Mutating a nanobody at its interface with VP5

The surface of VP5 covered by this nanobody is built from helices, strands and connecting loops. It combines hydrophobic methionine, phenylalanine, valine and leucine side chains with polar and charged ones, including several aspartates.

Target sequence: MNVFVYSMRDIKSDFMAPTYSSNDAVAMRNFESAIEQSHDVLFTHRSDFQLFRIGSFDTDTGVLTPEKLPVLIKDGKDVVG

Starting binder sequence: EVQLVESGGGLVQAGGSLRLFCAASGFTVSDYSMAWLRQAPGKRREWVALINRGGSTRYAKSVKDRFTISRDNAKNTVSLQMNSLKPEDTAIYFCAKVDYVGFKFKYSWGQGTQVTVSS

Predicted structure:
């Protein structure tokens, strides 16, 4: 089975350390919740941060497959709350 | 081991300036985002300034245009220049190494240095 690999991008810097999530909807919800509940730069400068899916990991085979290009899942500017 | 040692705090009159310093050991400051946080009495710790790995800076609205974060990679230090200080800036100031864990920023900070701004 596949889990997916996500990275938050700071548009004024780089992609951050990746993390795994079961699918785009879960990753998007976690990203939105992190922004909404943060009390730091992630909350105040949310438009500088973007969530990308960058690959997949097959838990049966151990194969990590990158996306050809990072896929934008959610832009921090669109997170209300 | 990772260590952050803040210094340069003190008592200053409103309108004055102060420069804080942060000496880092156990890691290279240019490999991470670095931040200054502060905690006033009875308040939760709040983010003040951040410098990312590429050198871009961001500031909390309350300090923008008055404070400047900078990094000296050769000395492995981070500084905070604080100008036009107000009594509301009175707090313990912490230097922090920033890690990204899951979808959140994780801060690892030092012991802090006290800044007191008298009116």
């Amino acid at each position: 089975m596949n889990v997916f690999v996500y990275s938050m991008r700071d548009i004024k810097s780089d992609f951050m350390a990746p993390t795994y999530s079961s699918n785009d909807a879960v990753a998007m919800r976690n990203f939105e919740s992190a922004i909404e509940q943060s009390h730091d730069v992630l909350f105040t400068h949310r438009s500088d941060f973007q969530l990308f899916r960058i690959g997949s990991f097959d838990t049966d085979t151990g194969v990590l497959t990158p996306e050809k290009l990072p896929v934008l899942i959610k832009d921090g500017k669109d997170v209300v709350g | 081991e990772v260590q952050l040692v803040e210094s340069g705090g003190g008592l200053v009159q409103a309108g004055g300036s102060l420069r804080l310093f942060c000496a880092a050991s156990g890691f290279t400051v240019s490999d991470y985002s670095m931040a200054w946080l502060r905690q006033a009495p009875g308040k939760r710790r709040e983010w003040v300034a951040l410098i990312n790995r590429g050198g871009s800076t961001r500031y909390a609205k309350s300090v923008k245009d008055r404070f400047t974060i900078s990094r000296d990679n050769a000395k492995n230090t981070v500084s905070l220049q604080m100008n036009s200080l107000k009594p509301e800036d009175t707090a313990i100031y912490f230097c922090a190494k920033v890690d990204y864990v899951g979808f959140k920023f994780k801060y690892s900070w030092g012991q802090g240095t006290q800044v007191t701004v008298s009116s």

None of these binders has been made or assayed; all structures and binding effects are computed. Residues are numbered sequentially along each chain, not by an antibody scheme.

In the starting design, the first running best, the binder's CDR2 loop meets the target around Asp10, Lys12 and Asp14, while CDR3 lays aromatic rings against the hydrophobic residues. From the framework, Arg44 hydrogen bonds to target His39, and Trp47 rests on target Asp40, Val41, Thr44 and His45.

1. With p.Gly54Ala, p.Phe103Tyr and p.Lys104Ser, the binder is predicted to bind the target more avidly. In CDR2, the new methyl of Ala54 rests against target Ser13, which glycine only grazes. In CDR3, Tyr103 keeps the ring's contacts with target Thr19, Asn30, Phe31 and Leu51, loses Ala27 and gains a hydrogen bond to Ser21. Residue 104 merely brushes target Ala34 in either form. The added packing or hydrogen bond may help, but their effects cannot be separated. All three mutations are carried forward.

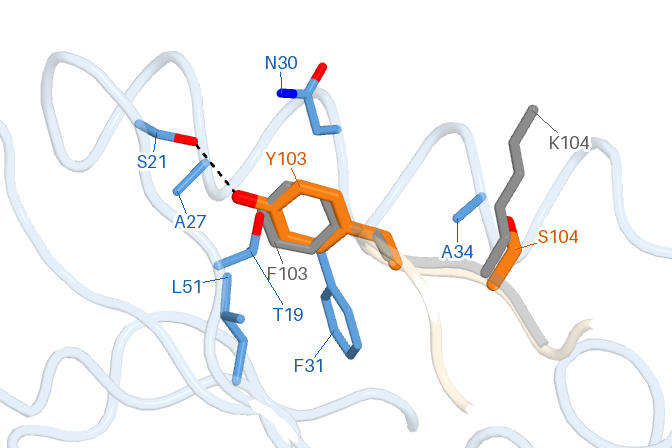
Close-up of p.Phe103Tyr and p.Lys104Ser, with old side chains gray, new ones orange and target residues, including Thr19, Ser21 and Ala34, blue. These views use one predicted model apiece and draw its polar contacts as dashes; the text follows the consensus of the predictions, so the two can differ.

2. With p.Arg58Asn, p.Tyr100Ser and p.Tyr103Leu, the modelled binder holds the target far less firmly. No reliable bound arrangement emerges, so only the old contacts can guide interpretation. Arg58 in CDR2 forms salt bridges with target Asp10 and Asp48 and lies against Val41, His45 and the like-charged Lys12; short, neutral asparagine cannot supply those bridges. CDR3 also loses the ring at 103 and that of Tyr100, which covers target Met8, Met16 and Ala17. Variant 1 remains the running best.

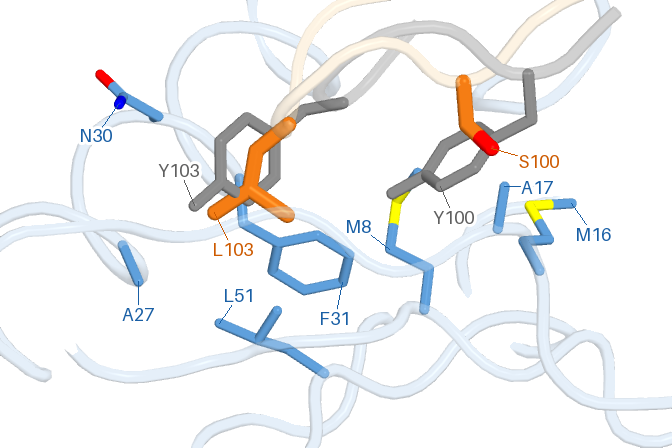
p.Tyr103Leu and p.Tyr100Ser beside target Met8, Met16, Phe31 and Leu51.

3. In predicted binding, the p.Ala54Gly, p.Arg58Asn and p.Tyr103Leu variant is severely impaired. Its position on the target is uncertain even with binder Tyr100 retained. Leucine at 103 is hydrophobic but has neither a flat ring for target Phe31 nor a hydroxyl for Ser21, and the charge at binder position 58 is again missing. Either loss could matter, and the variant is discarded.

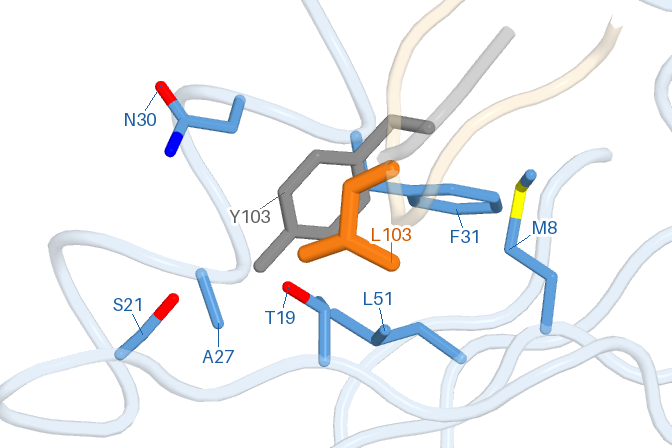
p.Tyr103Leu among target Thr19, Ser21, Asn30 and Phe31.

4. For p.Arg58Ala, p.Tyr59Gly and p.Phe105Tyr, the prediction is greatly weakened binding relative to the running best. No dependable complex is found. Phe105 in CDR3 sits among target Met8, Met16, Val41 and Phe49, where an added hydroxyl might be costly to bury. Tyr59 in CDR2 hardly reaches target His45, but glycine could loosen the backbone beside position 58, itself stripped of its salt bridges. Nothing is carried forward.

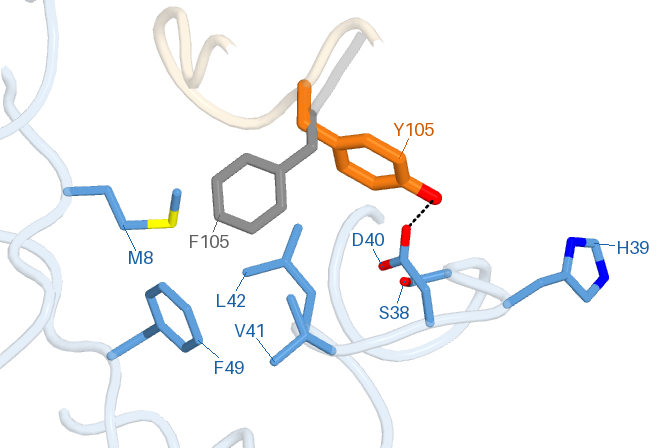
p.Phe105Tyr among target Met8, Val41, Leu42 and Phe49.

5. What p.Arg53Ser, p.Arg58Gly and p.Tyr100Ile produce is much weaker predicted binding. The binder cannot be placed with confidence. Arg53 in CDR2 pairs with target Asp14, so removing it along with Arg58 plausibly leaves the target's acidic patch without partners. Isoleucine at 100 also substitutes a branched chain for the ring lying on target Met8 and Met16. The running best stands.

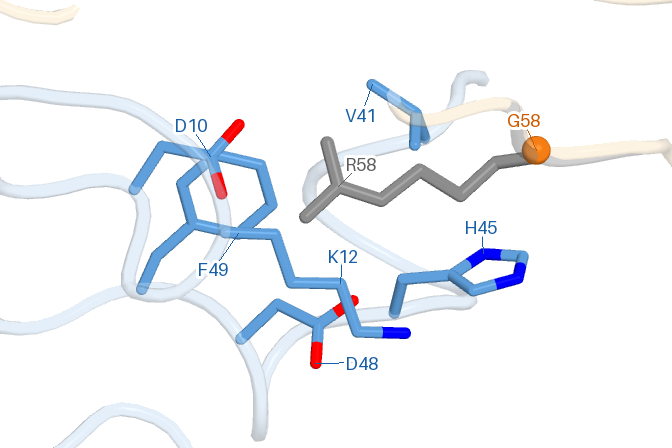
p.Arg58Gly, overlaid on the earlier design's pose, with target Asp10, His45 and Asp48.

6. With p.Asn52Ile, p.Arg58Asn and p.Tyr107Asn, the binder is expected to bind far less avidly. Its new contacts are unresolved. In the running best, Asn52 of CDR2 hydrogen bonds to target Asp10 and the Lys12 backbone, which an isoleucine side chain cannot do. Tyr107 of CDR3 leans on target Asp40 and hydrogen bonds to it, and asparagine may fall short. The simultaneous loss of binder Arg58 obscures both effects, and none of the mutations is kept.

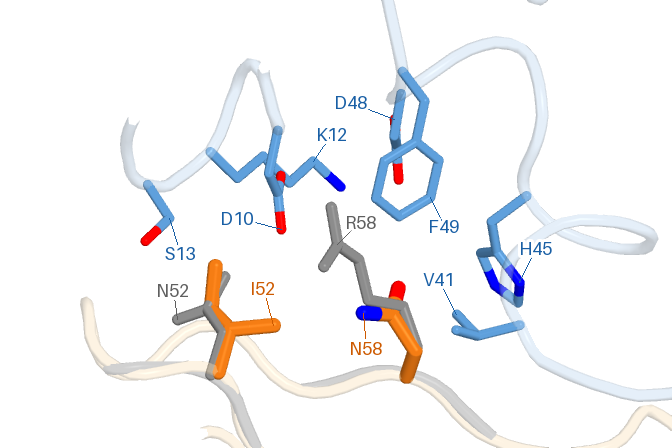
p.Arg58Asn and p.Asn52Ile, overlaid on the earlier design's pose, with target Asp10, Lys12 and Asp48.

7. With p.Arg58Lys, p.Tyr59Phe and p.Tyr100Ser, the modelled binder holds the target much less firmly. It finds no well-defined position, although lysine preserves the positive charge. Arginine's longer reach and broad guanidinium group may be needed to span target Asp10 and Asp48. That is only an inference, since the binder also loses the ring at 100 and the hydroxyl at 59. The variant is set aside.

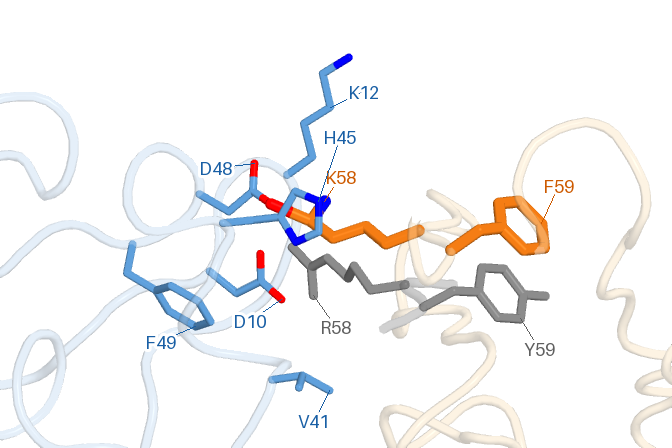
p.Arg58Lys and p.Tyr59Phe near target Asp10, His45 and Asp48.

8. In computed binding, the p.Arg58His, p.Tyr100Asp and p.Tyr103Phe variant is heavily impaired. No trustworthy interface results. Histidine is short and mostly neutral, a poor partner for the target aspartates, while Asp100 would bring a charge toward target Met16. Phe103 cannot hydrogen bond to target Ser21, but the starting design accommodates it, making it a less likely cause. The running best is unchanged.

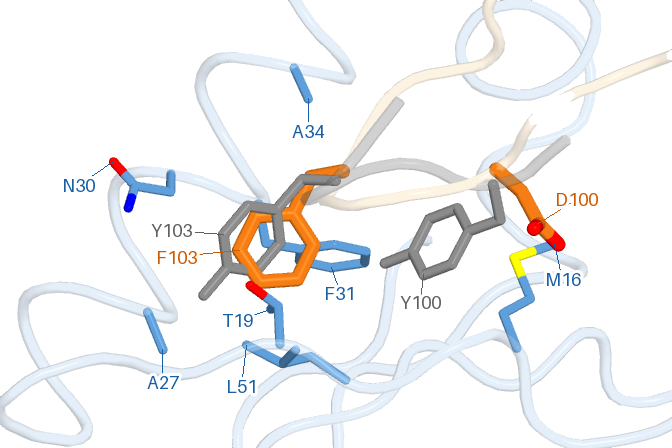
p.Tyr103Phe and p.Tyr100Asp beside target Met16, Thr19 and Phe31.

9. What p.Arg58Asn, p.Asp99Asn and p.Tyr100Ser yield is far weaker modelled binding. The bound geometry is uncertain. Asp99 in CDR3 has no persistent contact with the target, so contacts cannot explain any effect it has. The lost salt bridges at binder position 58 and the lost ring at 100 are more direct candidates. These mutations are dropped.

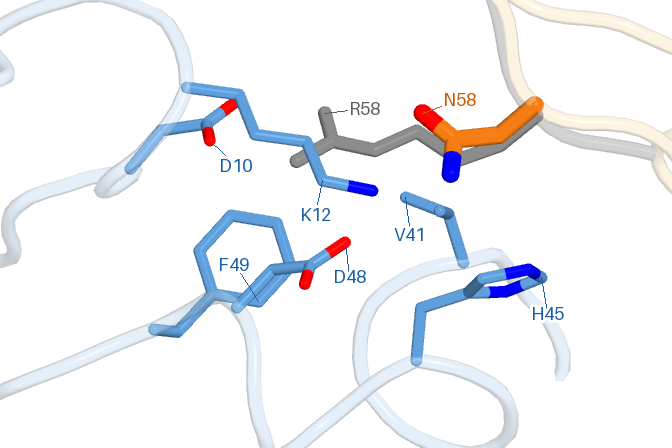
p.Arg58Asn with target Asp10, Lys12 and Asp48.

10. For p.Ala54Gly, p.Arg58Asn and p.Tyr100Ser, binding is predicted to be sharply weakened relative to the running best. Again no convincing complex forms. The binder gives up a methyl against target Ser13, a ring against Met8 and Met16, and the bridges to Asp10 and Asp48. Replacement of binder Arg58 is common to every setback so far, making it the leading suspect. Variant 1 stays in place.

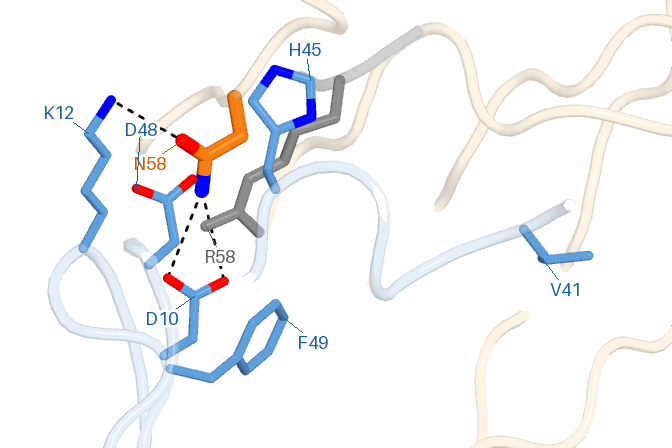
p.Arg58Asn with target Asp10, Val41, His45 and Asp48.

11. With p.Ala54Gly, p.Tyr100Ser and p.Tyr103Phe, the binder is predicted to bind more avidly. Gly54 only skims target Ser13, and Ser100 keeps target Met16 while releasing Met8 and Ala17. Phe103 gives up the hydrogen bond to target Ser21 but adds Tyr6, Met8 and Ala27 to its packing, which may compensate. The mutations at 54 and 100 also occur in variant 10, so their tolerance here strengthens the case for Arg58. This variant becomes the running best.

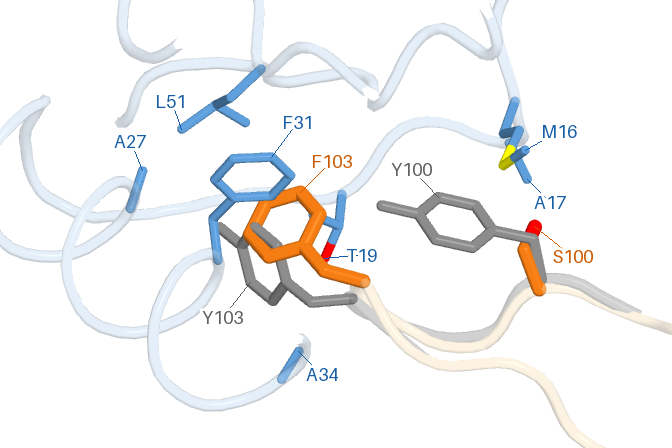
p.Tyr103Phe and p.Tyr100Ser beside target Met16, Ala17, Ala27 and Phe31.

12. With p.Gly54Asp, p.Phe103Ile and p.Tyr107Ile, the modelled binder holds the target far less firmly. It has no reliable placement despite retaining Arg58. Isoleucine probably cannot reproduce the broad packing of Phe103, and at 107 it cannot donate the hydrogen bond to target Asp40. Asp54 also adds negative charge near target Ser13, whose neighbour is the acidic Asp14. Variant 11 is retained.

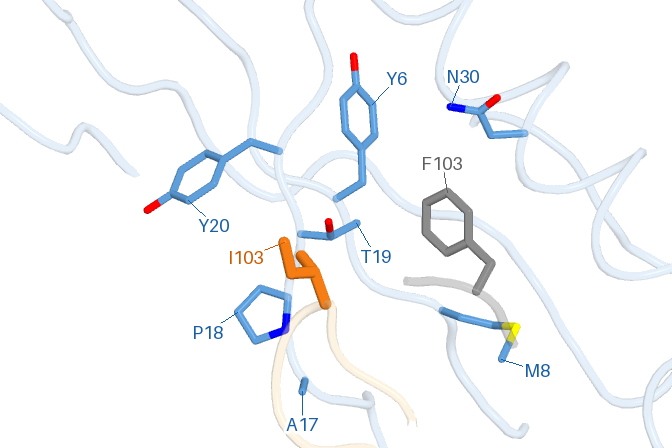
p.Phe103Ile, overlaid on the earlier design's pose, with target Tyr6, Met8, Thr19 and Asn30.

13. In predicted binding, the p.Arg58Asn and p.Ser100Asp variant is greatly impaired. Its contacts cannot be assigned. Asn58 forfeits the salt bridges to target Asp10 and Asp48, and Asp100 puts a carboxylate where serine touches target Met16. Both make the binder more negative, which probably suits this aspartate-rich site poorly. Neither is kept.

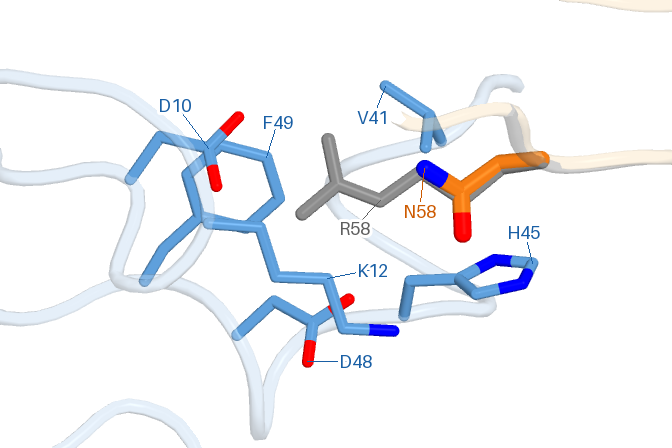
p.Arg58Asn, overlaid on the earlier design's pose, with target Asp10, Lys12 and Asp48.

14. For p.Arg53Gln, p.Phe103Tyr and p.Phe105Ile, the prediction is much weakened binding relative to the running best. No clear binding mode emerges. Gln53 lacks the charge that pairs with target Asp14, and Ile105 may underfill the space among target Met8, Met16, Val41 and Phe49. Because variant 1 accommodates Tyr103, these two are the likelier causes. The variant is discarded.

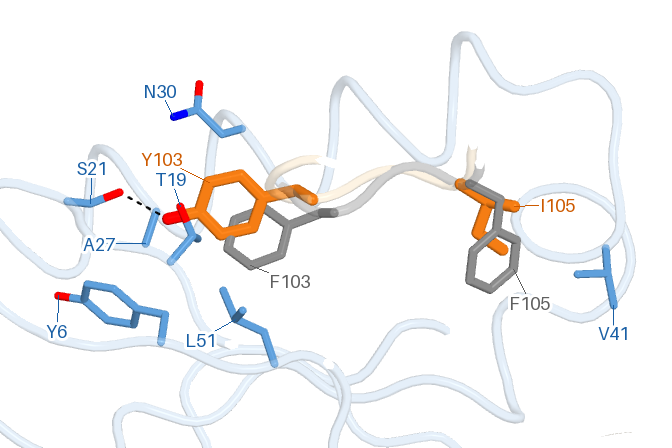
p.Phe103Tyr and p.Phe105Ile among target Tyr6, Thr19, Val41 and Leu51.

15. What p.Asn52Asp and p.Ser56Thr produce is essentially unaltered predicted binding. Asp52 loses the hydrogen bonds to target Asp10 and the Lys12 backbone, along with the Ser13 contact, and sets a like charge near Asp10. In the same loop, Thr56 rests on target Lys12 as serine does, while binder Arg58 stops packing against it. The contacts suggest a penalty and so do not explain the result. Variant 11 remains the running best.

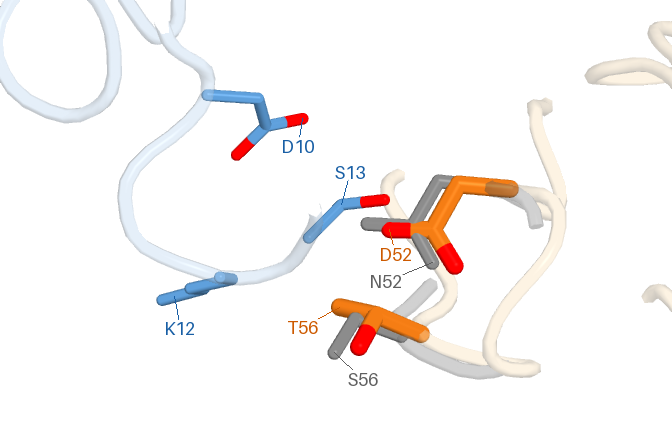
p.Asn52Asp and p.Ser56Thr beside target Asp10, Lys12 and Ser13.

16. With p.Asn52Ser and p.Phe103Tyr, the binder is expected to bind more avidly. Ser52 surrenders asparagine's hydrogen bonds and only brushes target Lys12 and Ser13. Tyr103 keeps target Met8, Thr19, Asn30, Phe31 and Leu51 but loses Tyr6 and Ala27, this time without bonding to Ser21. Binder Arg58 loses its packing on target Asp48 while keeping the salt bridge, and its charge is no longer close to that of target Lys12. Reduced repulsion might help, though the contacts offer no clear explanation. Both mutations are carried forward.

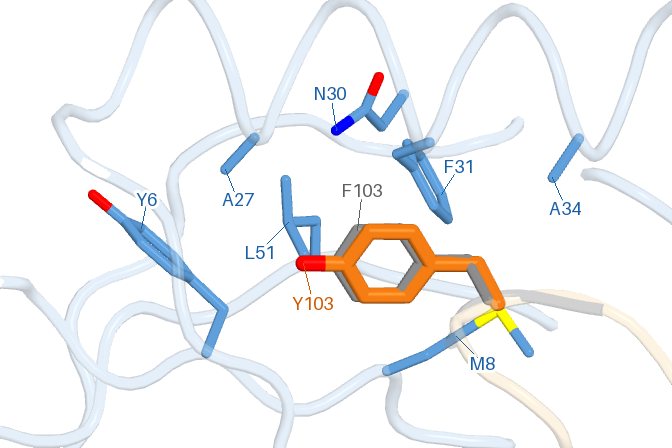
p.Phe103Tyr among target Met8, Asn30, Phe31 and Leu51.

17. With p.Gly54His, p.Tyr103Gln and p.Phe105Ile, the modelled binder holds the target much less firmly. It cannot be positioned reliably. His54 adds bulk near target Ser13, and flexible, polar Gln103 replaces the ring against target Phe31 and Leu51. Ile105 removes the ring now lying on target Met16, Val41, Leu42 and Phe49. Losing both aromatics plausibly undoes the hydrophobic fit, and the mutations are rejected.

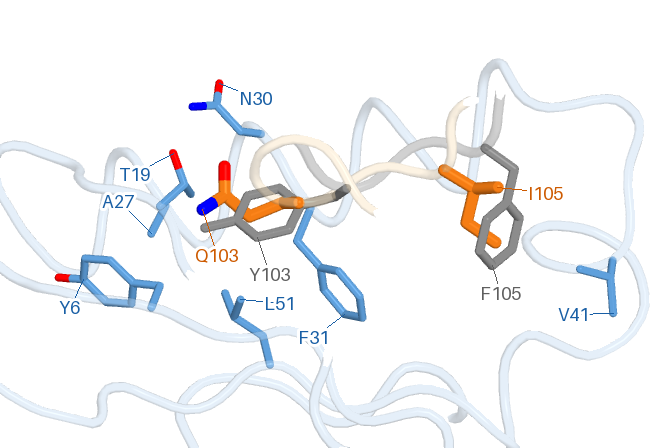
p.Tyr103Gln and p.Phe105Ile among target Thr19, Phe31, Val41 and Leu51.

The best design overall is variant 16, which has a confidently modelled interface and is predicted to bind far better than the starting design. Its net mutations are p.Asn52Ser, p.Tyr100Ser, p.Phe103Tyr and p.Lys104Ser.

Final binder sequence: EVQLVESGGGLVQAGGSLRLFCAASGFTVSDYSMAWLRQAPGKRREWVALISRGGSTRYAKSVKDRFTISRDNAKNTVSLQMNSLKPEDTAIYFCAKVDSVGYSFKYSWGQGTQVTVSS

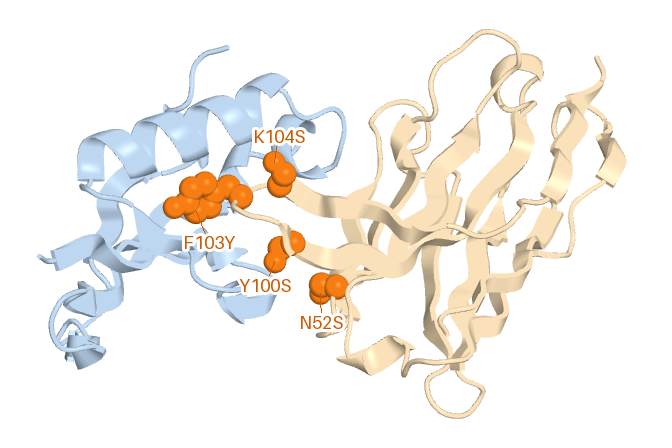
The final complex, with the target pale blue, the binder pale orange and side chains that differ from the start as orange spheres.

Against VP5, the predictions favor positive charge in CDR2 and aromatic rings in CDR3. The strongest case is for binder Arg58, which bridges target Asp10 and Asp48. Every variant replacing it, even with lysine, fares far worse, although none changes it alone. Position 103 suits phenylalanine or tyrosine against target Thr19, Asn30, Phe31 and Leu51, and position 105 suits phenylalanine against target Met16, Val41 and Phe49. The favored designs also keep Arg53 for target Asp14 and Tyr107 for target Asp40. Framework Arg44 and Trp47 contribute contacts but are never varied.

Small side chains are accommodated at binder positions 52, 54, 100 and 104. On the evidence of combined mutations, the predictions disfavor removing the CDR2 arginines, placing non-aromatic residues at 103, 105 or 107, and adding aspartate at 54 or 100.